Interviewer: The target is enterochelin esterase, with this sequence: MITPMLRPDLWGGLATHAGDALFETCYLLEFPASVRALRDHYNGSFEKFWEDFRSRPAMSKASDMPLINDWCMAACYSTDEDGTVQLPYDTRTGELRPEIWERWLRWDPVRMVPAHAEGLRSLKAIYIDAGNRDQFYLDLGAEAFKRELEKIGVKDIFFELFDGTHSAIEYRYPLSLKYLAERLSPR

The starting minibinder is: DLADEIVEVVRELLRNLGINPEKAREKMEELQELAEKFLRENGATEKRVVITTGFFELELSFN

In silico complex, binder last:
């Protein structure tokens, strides 16, 4: 969702299928599980997890995915200028690090809408959908993003909460492409 | 049917994401080509489009 906001003059349409939005519902709720995994398997050390993970030929432990997801997001949202990747929680206690978390929130599409209003208003087609039982609550995130678009006067939005989870949603892709094609055609 | 091809390529992409990075890249490129073909065949003339999911972001350019 962020790319059209950053380069609005180059974009005609946006489609999102269960895109990450409303970070306090799609990210924040996952952190306690990550901290427990670090405590139980790595003595509270992300560095020990990273060493163990890189030493294995595959992602072979159940806790690997949440921790890798945390790191990937932190690399995107909260890397310092010197290259240090910051996590938004204390790896030993699970306490939120509010100065780091605020840096993540700056990238939340819900919060970025007002600052990018002109670019978003210029889009000819906006398609938003999410599963109504999405495990990361991206139905709630999709609704929040739509509300922010409506606040800046963007009303022509395709929006659907379909019957589904976060998984097995690939059948939705032709639907967004069809919508985009119809809206981006000169006819 | 192009729509069916797109669904299958997305399915393969998701199956390999985080497991086989080389295969995932191959499927991402294939998805880009199929989606651009779909948009062109249906008369789209816009410069750039982005499709975003919780799994990946696909940028299309077809002008």
């Amino acid at each position: 969702m962020i790319t059209p906001m950053l380069r609005p003059d180059l974009w005609g349409g946006l489609a999102t299928h269960a895109g990450d939005a409303l970070f306090e519902t799609c990210y924040l709720l996952e952190f306690p599980a990550s901290v427990r995994a670090l405590r139980d398997h790595y003595n509270g050390s992300f560095e020990k997890f990273w060493e163990d993970f890189r030493s294995r030929p595959a992602m072979s432990k159940a806790s690997d995915m949440p921790l890798i997801n945390d790191w990937c997001m932190a690399a995107c949202y909260s890397t310092d200028e010197d290259g240090t990747v910051q996590l938004p929680y204390d790896t030993r206690t699970g306490e939120l690090r509010p100065e780091i978390w605020e840096r993540w929130l700056r990238w939340d599409p819900v919060r970025m809408v007002p600052a990018h209003a002109e670019g978003l208003r210029s889009l000819k087609a906006i398609y938003i959908d999410a599963g109504n039982r999405d495990q990361f609550y991206l139905d709630l995130g999709a609704e929040a993003f739509k509300r922010e678009l409506e606040k800046i006067g963007v009303k022509d939005i395709f929006f659907e909460l379909f019957d589904g989870t976060h998984s097995a949603i690939e059948y939705r892709y032709p639907l967004s492409l069809k919508y985009l094609a119809e809206r981006l055609s000169p006819r | 049917d192009l729509a069916d091809e797109i669904v299958e390529v997305v399915r393969e992409l998701l199956r390999n994401l985080g497991i086989n990075p080389e295969k995932a890249r191959e499927k991402m490129e294939e998805l880009q080509e199929l989606a651009e073909k779909f948009l062109r065949e249906n008369g789209a003339t816009e410069k750039r489009v982005v499709i975003t999911t919780g799994f990946f972001e696909l940028e299309l350019s077809f002008n």

Designer: All the structures and outcomes here are computed predictions, not measurements.

Interviewer: The first variant combines R11L and F38Y. Binder R11 forms a salt bridge with target E170, and F38 rests against target L177 and K178. What is the expected affinity change?

Designer: A decrease, so the starting design remains the incumbent. No reliable bound arrangement emerges. Leucine cannot keep the salt bridge, and tyrosine adds a hydroxyl that may fit poorly, but either swap could be responsible.

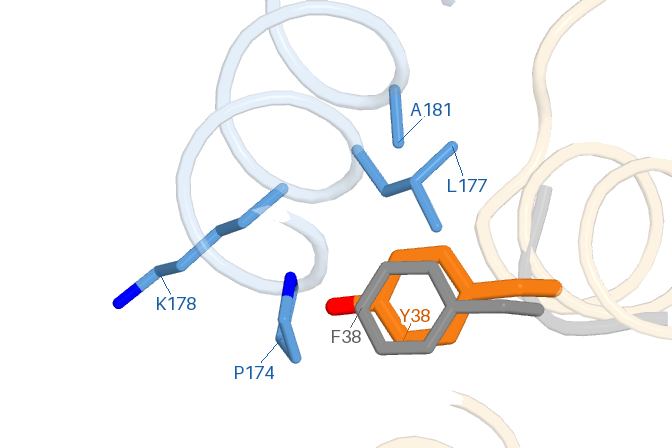
F38Y is shown near target P174, L177, K178 and A181, with the old side chain gray, the new one orange and target residues blue. Each close-up shows one of several predicted models, with close polar atoms joined by dashes; only those that persist from model to model count as bonds in the text.

Interviewer: Next come L39Y, V49L and E59D. Binder L39 contacts target L177, L180 and A181; V49 grazes target W11, G13, L180 and L184; E59 pairs with target R7 and lies against W11. Which direction does predicted binding move?

Designer: Downward, with no convincing placement of the binder, so the incumbent stays. Tyrosine may crowd the target helix, or the shorter aspartate may miss R7, but the effects aren't separated.

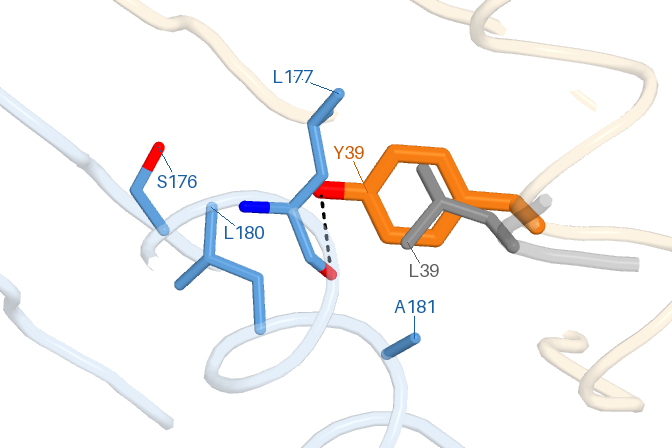
L39Y is shown beside target S176, L177, L180 and A181.

Interviewer: A3, in the binder's first helix, touches target P174. What does A3E do to modelled affinity?

Designer: Raises it greatly, making this the incumbent. Glutamate keeps the P174 contact and adds a salt bridge to target K178. Reaching that positive charge without giving up packing probably explains the gain.

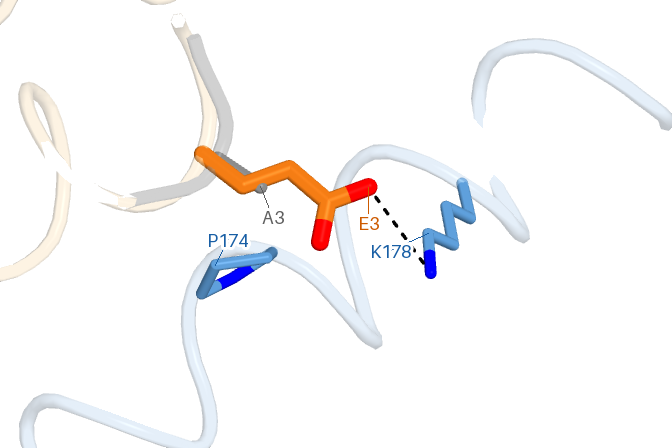
A3E is shown with target P174 and K178.

Interviewer: Along that helix, V10 sits against target E170 and Y173. What change in affinity is expected for V10G?

Designer: An increase, and the swap carries forward. Glycine hardly reaches either residue, but binder I6 now meets target P174, L14 meets target E170, and L31 meets target Y173. Glycine usually destabilizes helices, yet removing bulk here may let the surrounding residues settle closer.

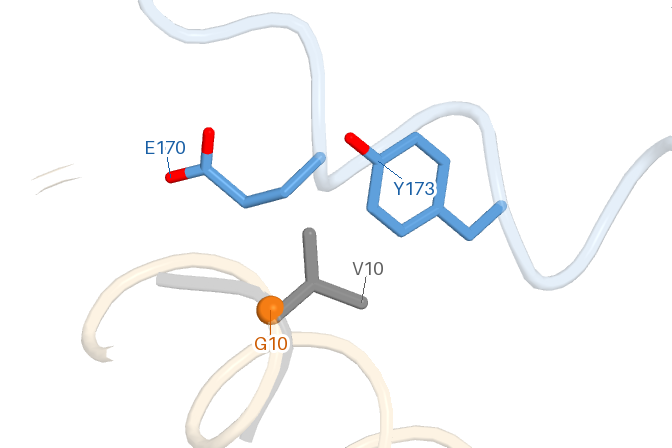
V10G is shown with target E170 and Y173.

Interviewer: R48, in the binder's first strand, leans on target W11 and makes a backbone hydrogen bond with target G12. Which way does computed binding move with R48K?

Designer: It stays about flat, so arginine remains. Lysine preserves both interactions, though binder A44 loses touch with target L184. Another long, positive side chain seems to serve equally well.

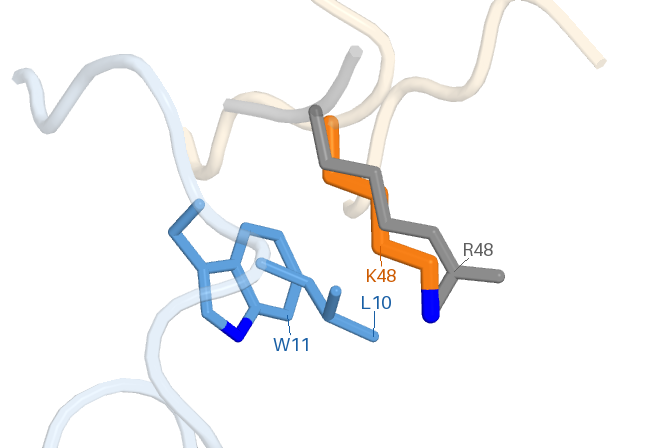
R48K is shown with target L10 and W11.

Interviewer: A35, in the binder's second helix, touches target L177. What does A35L do to predicted affinity?

Designer: Lowers it sharply, and the incumbent stands. No dependable complex emerges. Alanine probably fills a tight space against L177, where leucine would push the helices apart.

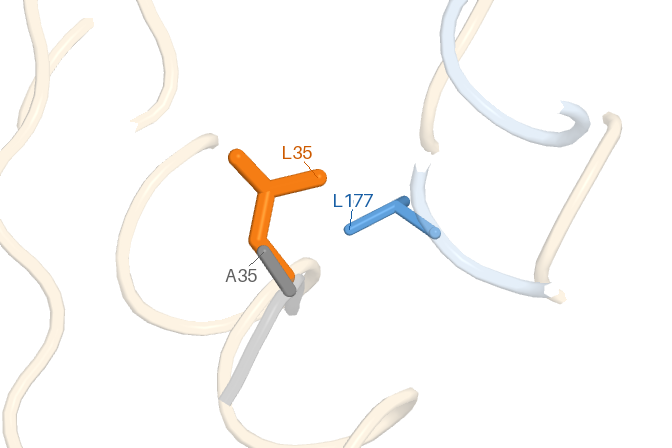
A35L is shown with target L177.

Interviewer: Now A35L comes with E57S. Besides that alanine's contact with target L177, binder E57 in the second strand brushes target M1, I2 and T3. What is the expected affinity change?

Designer: A large decrease, again without a trustworthy bound structure, so neither is kept. A35L alone is enough for such a drop, so this says little about serine except that it offers no rescue.

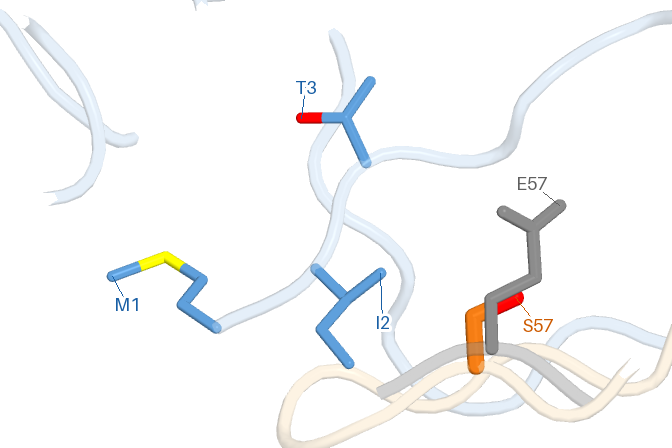
E57S is shown with target M1, I2 and T3.

Interviewer: Binder F38 lies against target L177 and K178, and loop residue F55 against target H166. Where does modelled binding go with F38V and F55T?

Designer: Steeply downward, and both phenylalanines stay. V38 only skims L177, while T55 sits against target D20, Y27 and M73 instead. Binder N42 gains target A181, but binder T45, E46 and F56 lose interactions with target L184, K124 and Y173, respectively. Removing both rings appears to shift the binder, though neither swap can be singled out.

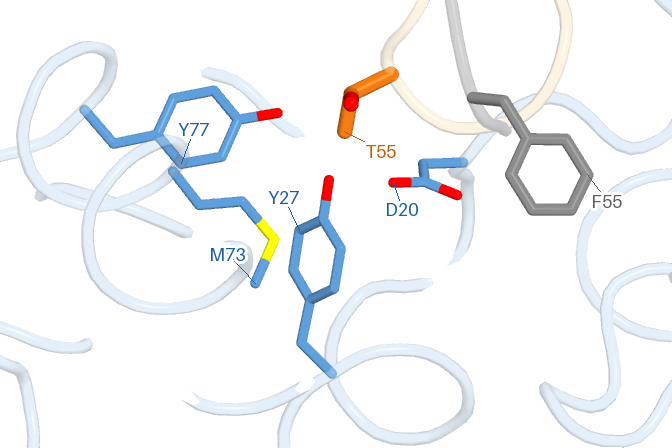
F55T is shown with target D20, Y27, M73 and Y77, with the old binder laid onto the new pose.

Interviewer: What does E57A alone do to predicted affinity, given that glutamate's faint contact with target M1, I2 and T3?

Designer: Nothing meaningful, and the incumbent holds. Alanine has no lasting target contact, while binder T52 gains a hydrogen bond to target T16. The glutamate apparently contributes little.

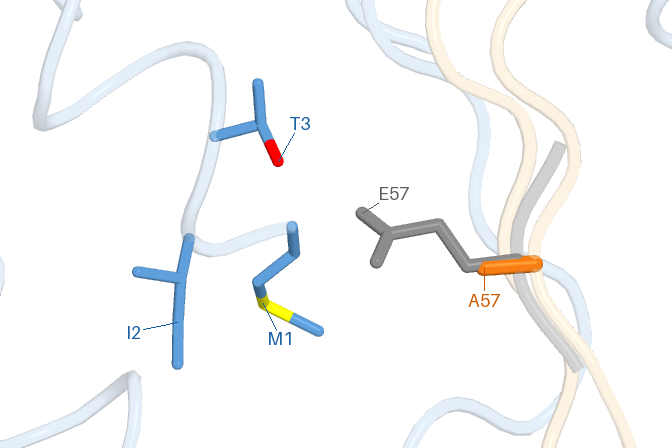
E57A is shown with target M1, I2 and T3.

Interviewer: Take G43N, F55L and E57V together. The backbone of binder G43, in a loop, hydrogen-bonds to target S185, F55 contacts target H166, and E57 grazes the target's N-terminus. What is expected for affinity?

Designer: A decrease, so none is adopted. N43 keeps the backbone bond, but neither L55 nor V57 holds a target contact. Binder V50 gains target T3, and binder T53 loses target H17. Since position 57 tolerates alanine, losing the ring against H166 is a plausible cause, though it isn't isolated.

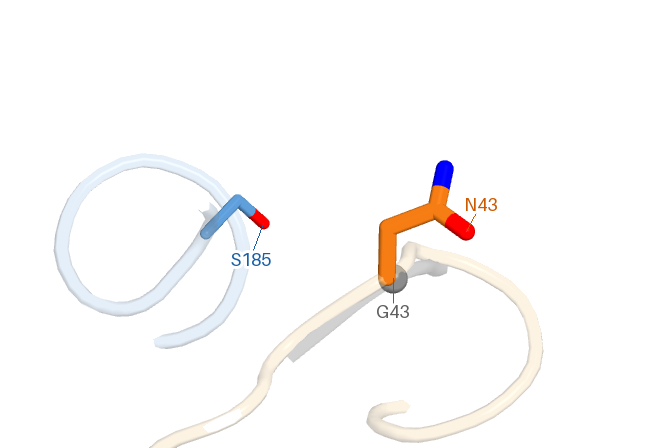
G43N is shown with target S185.

Interviewer: Binder loop residue E46 touches target K124 and L184, forming a salt bridge with the lysine. Which direction does computed binding move with E46L?

Designer: Downward, so glutamate stays. Leucine touches both residues and also target G12, but the salt bridge is gone. The added packing apparently cannot replace the charge pairing.

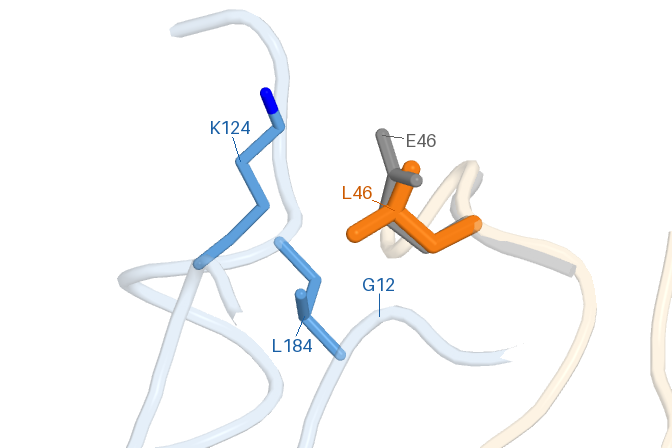
E46L is shown with target G12, K124 and L184.

Interviewer: Binder R11 pairs with target E170, and L31 in the second helix rests on target Y173. What do R11E and L31K do to modelled affinity?

Designer: Lower it severely, leaving no credible docking, and the incumbent is unchanged. Glutamate may repel E170, while lysine puts a charge where a hydrophobic side chain meets an aromatic ring. Either or both could matter.

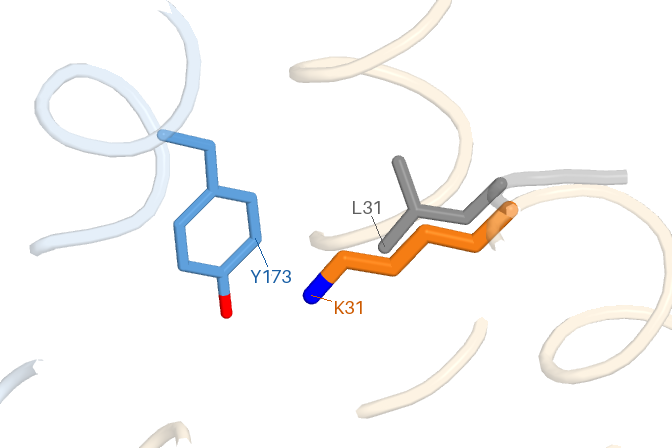
L31K is shown with target Y173.

Interviewer: L14, in the binder's first helix, contacts target E170. What is the expected affinity change for L14F?

Designer: None to speak of, so it isn't kept. Phenylalanine still touches E170. Binder I6 trades target P174 for Y173, binder G18 gains a backbone hydrogen bond with target M59, and binder K47 reaches target G12. However, binder R11 loses its salt bridge, and E46 its packing against target K124. These changes may cancel out.

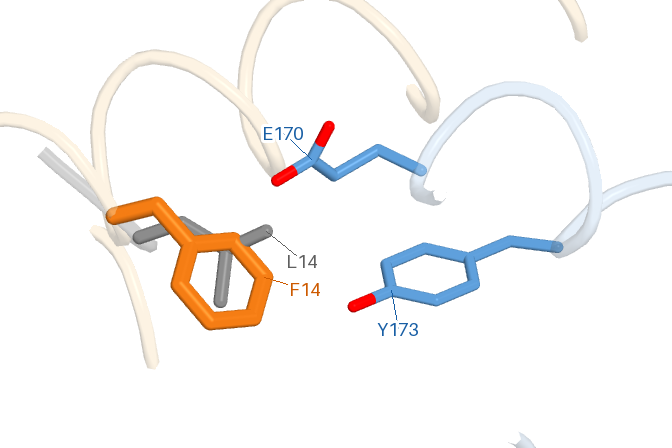
L14F is shown with target E170 and Y173.

Interviewer: Consider V7I, L14K and G18F. In the binder's first helix, V7 contacts target E170, Y171 and P174, and L14 contacts E170; loop residue G18 scarcely reaches target M59. Which way does predicted binding move?

Designer: Upward, and all three join the incumbent. I7 keeps valine's partners, K14 forms a salt bridge with E170, and F18 spreads over target M59, M65, I68 and C72. Binder I19 also gains M59. Meanwhile, binder R11 loses its salt bridge, I6 loses target P174, and L31 loses target Y173. Covering the hydrophobic patch while keeping E170 paired probably helps, but the credit belongs to the combination.

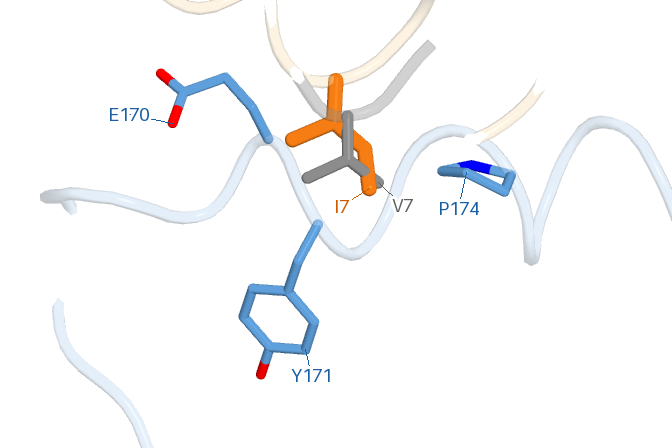
V7I is shown with target E170, Y171 and P174.

Interviewer: Binder strand residue T52 makes backbone hydrogen bonds with target A15 and H17 and touches T16. F62, near the binder's end, has no persistent target contact. What do T52K and F62P do to computed affinity?

Designer: Raise it, and both carry forward. K52 keeps those interactions and adds target G19, while P62 remains off the interface. Binder A44 gains target A181 and K47 gains target G12. Binder L39 loses target L180, and binder G43 and T45 lose backbone bonds to target S185 and L184. Lysine's reach may help, but these mixed contacts don't clearly explain the gain.

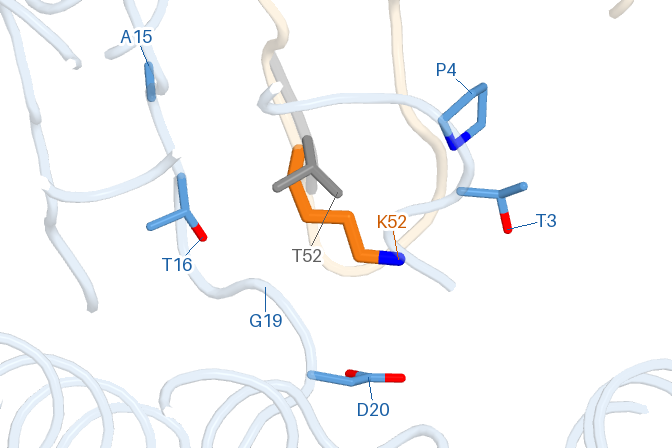
T52K is shown with target T3, P4, A15, T16, G19 and D20.

Interviewer: Which design comes out best overall?

Designer: The one carrying A3E, V7I, V10G, L14K, G18F, T52K and F62P. It is predicted to bind far better than the start, with a confidently modelled interface. Its sequence is: DLEDEIIEVGRELKRNLFINPEKAREKMEELQELAEKFLRENGATEKRVVIKTGFFELELSPN

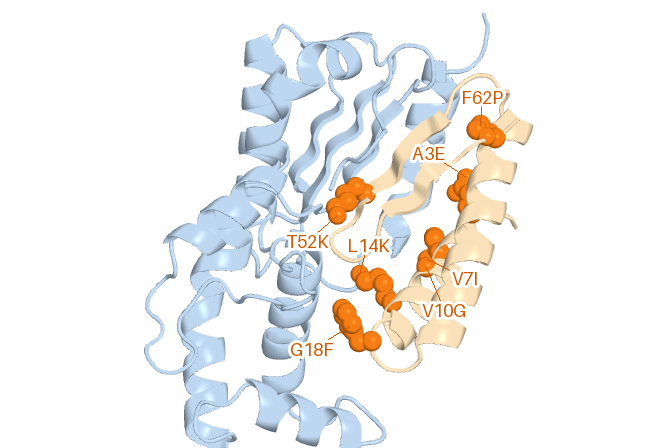
The whole final complex is shown with the target pale blue, the binder pale orange and side chains that differ from the start as orange spheres.

Interviewer: What does this target want from a binder?

Designer: The predictions favor backbone pairing between binder residues 48 to 54 and the target stretch from L10 to A18, with hydrophobic V49, V50 and I51 packing alongside. They also favor complementary charges: glutamate at binder position 3 for target K178, a positive side chain at 11 or 14 for target E170, and glutamate over leucine at 46, although that salt bridge is absent from the final model.

Against the target helix bearing Y173 and L177, the preferred binder has small residues at 10 and 35, with larger hydrophobic ones at 6, 7, 38 and 39. It places aromatic rings at 18 for the target's M59, M65 and I68 patch, and at 55 for target H166, though the evidence for both comes from combined swaps. Position 48 tolerates lysine, and 57 tolerates alanine.

The predictions argue most directly against bulk at binder position 35. They also disfavor combinations that strip the rings from 38 and 55, or that put an acid at 11 and a charge at 31.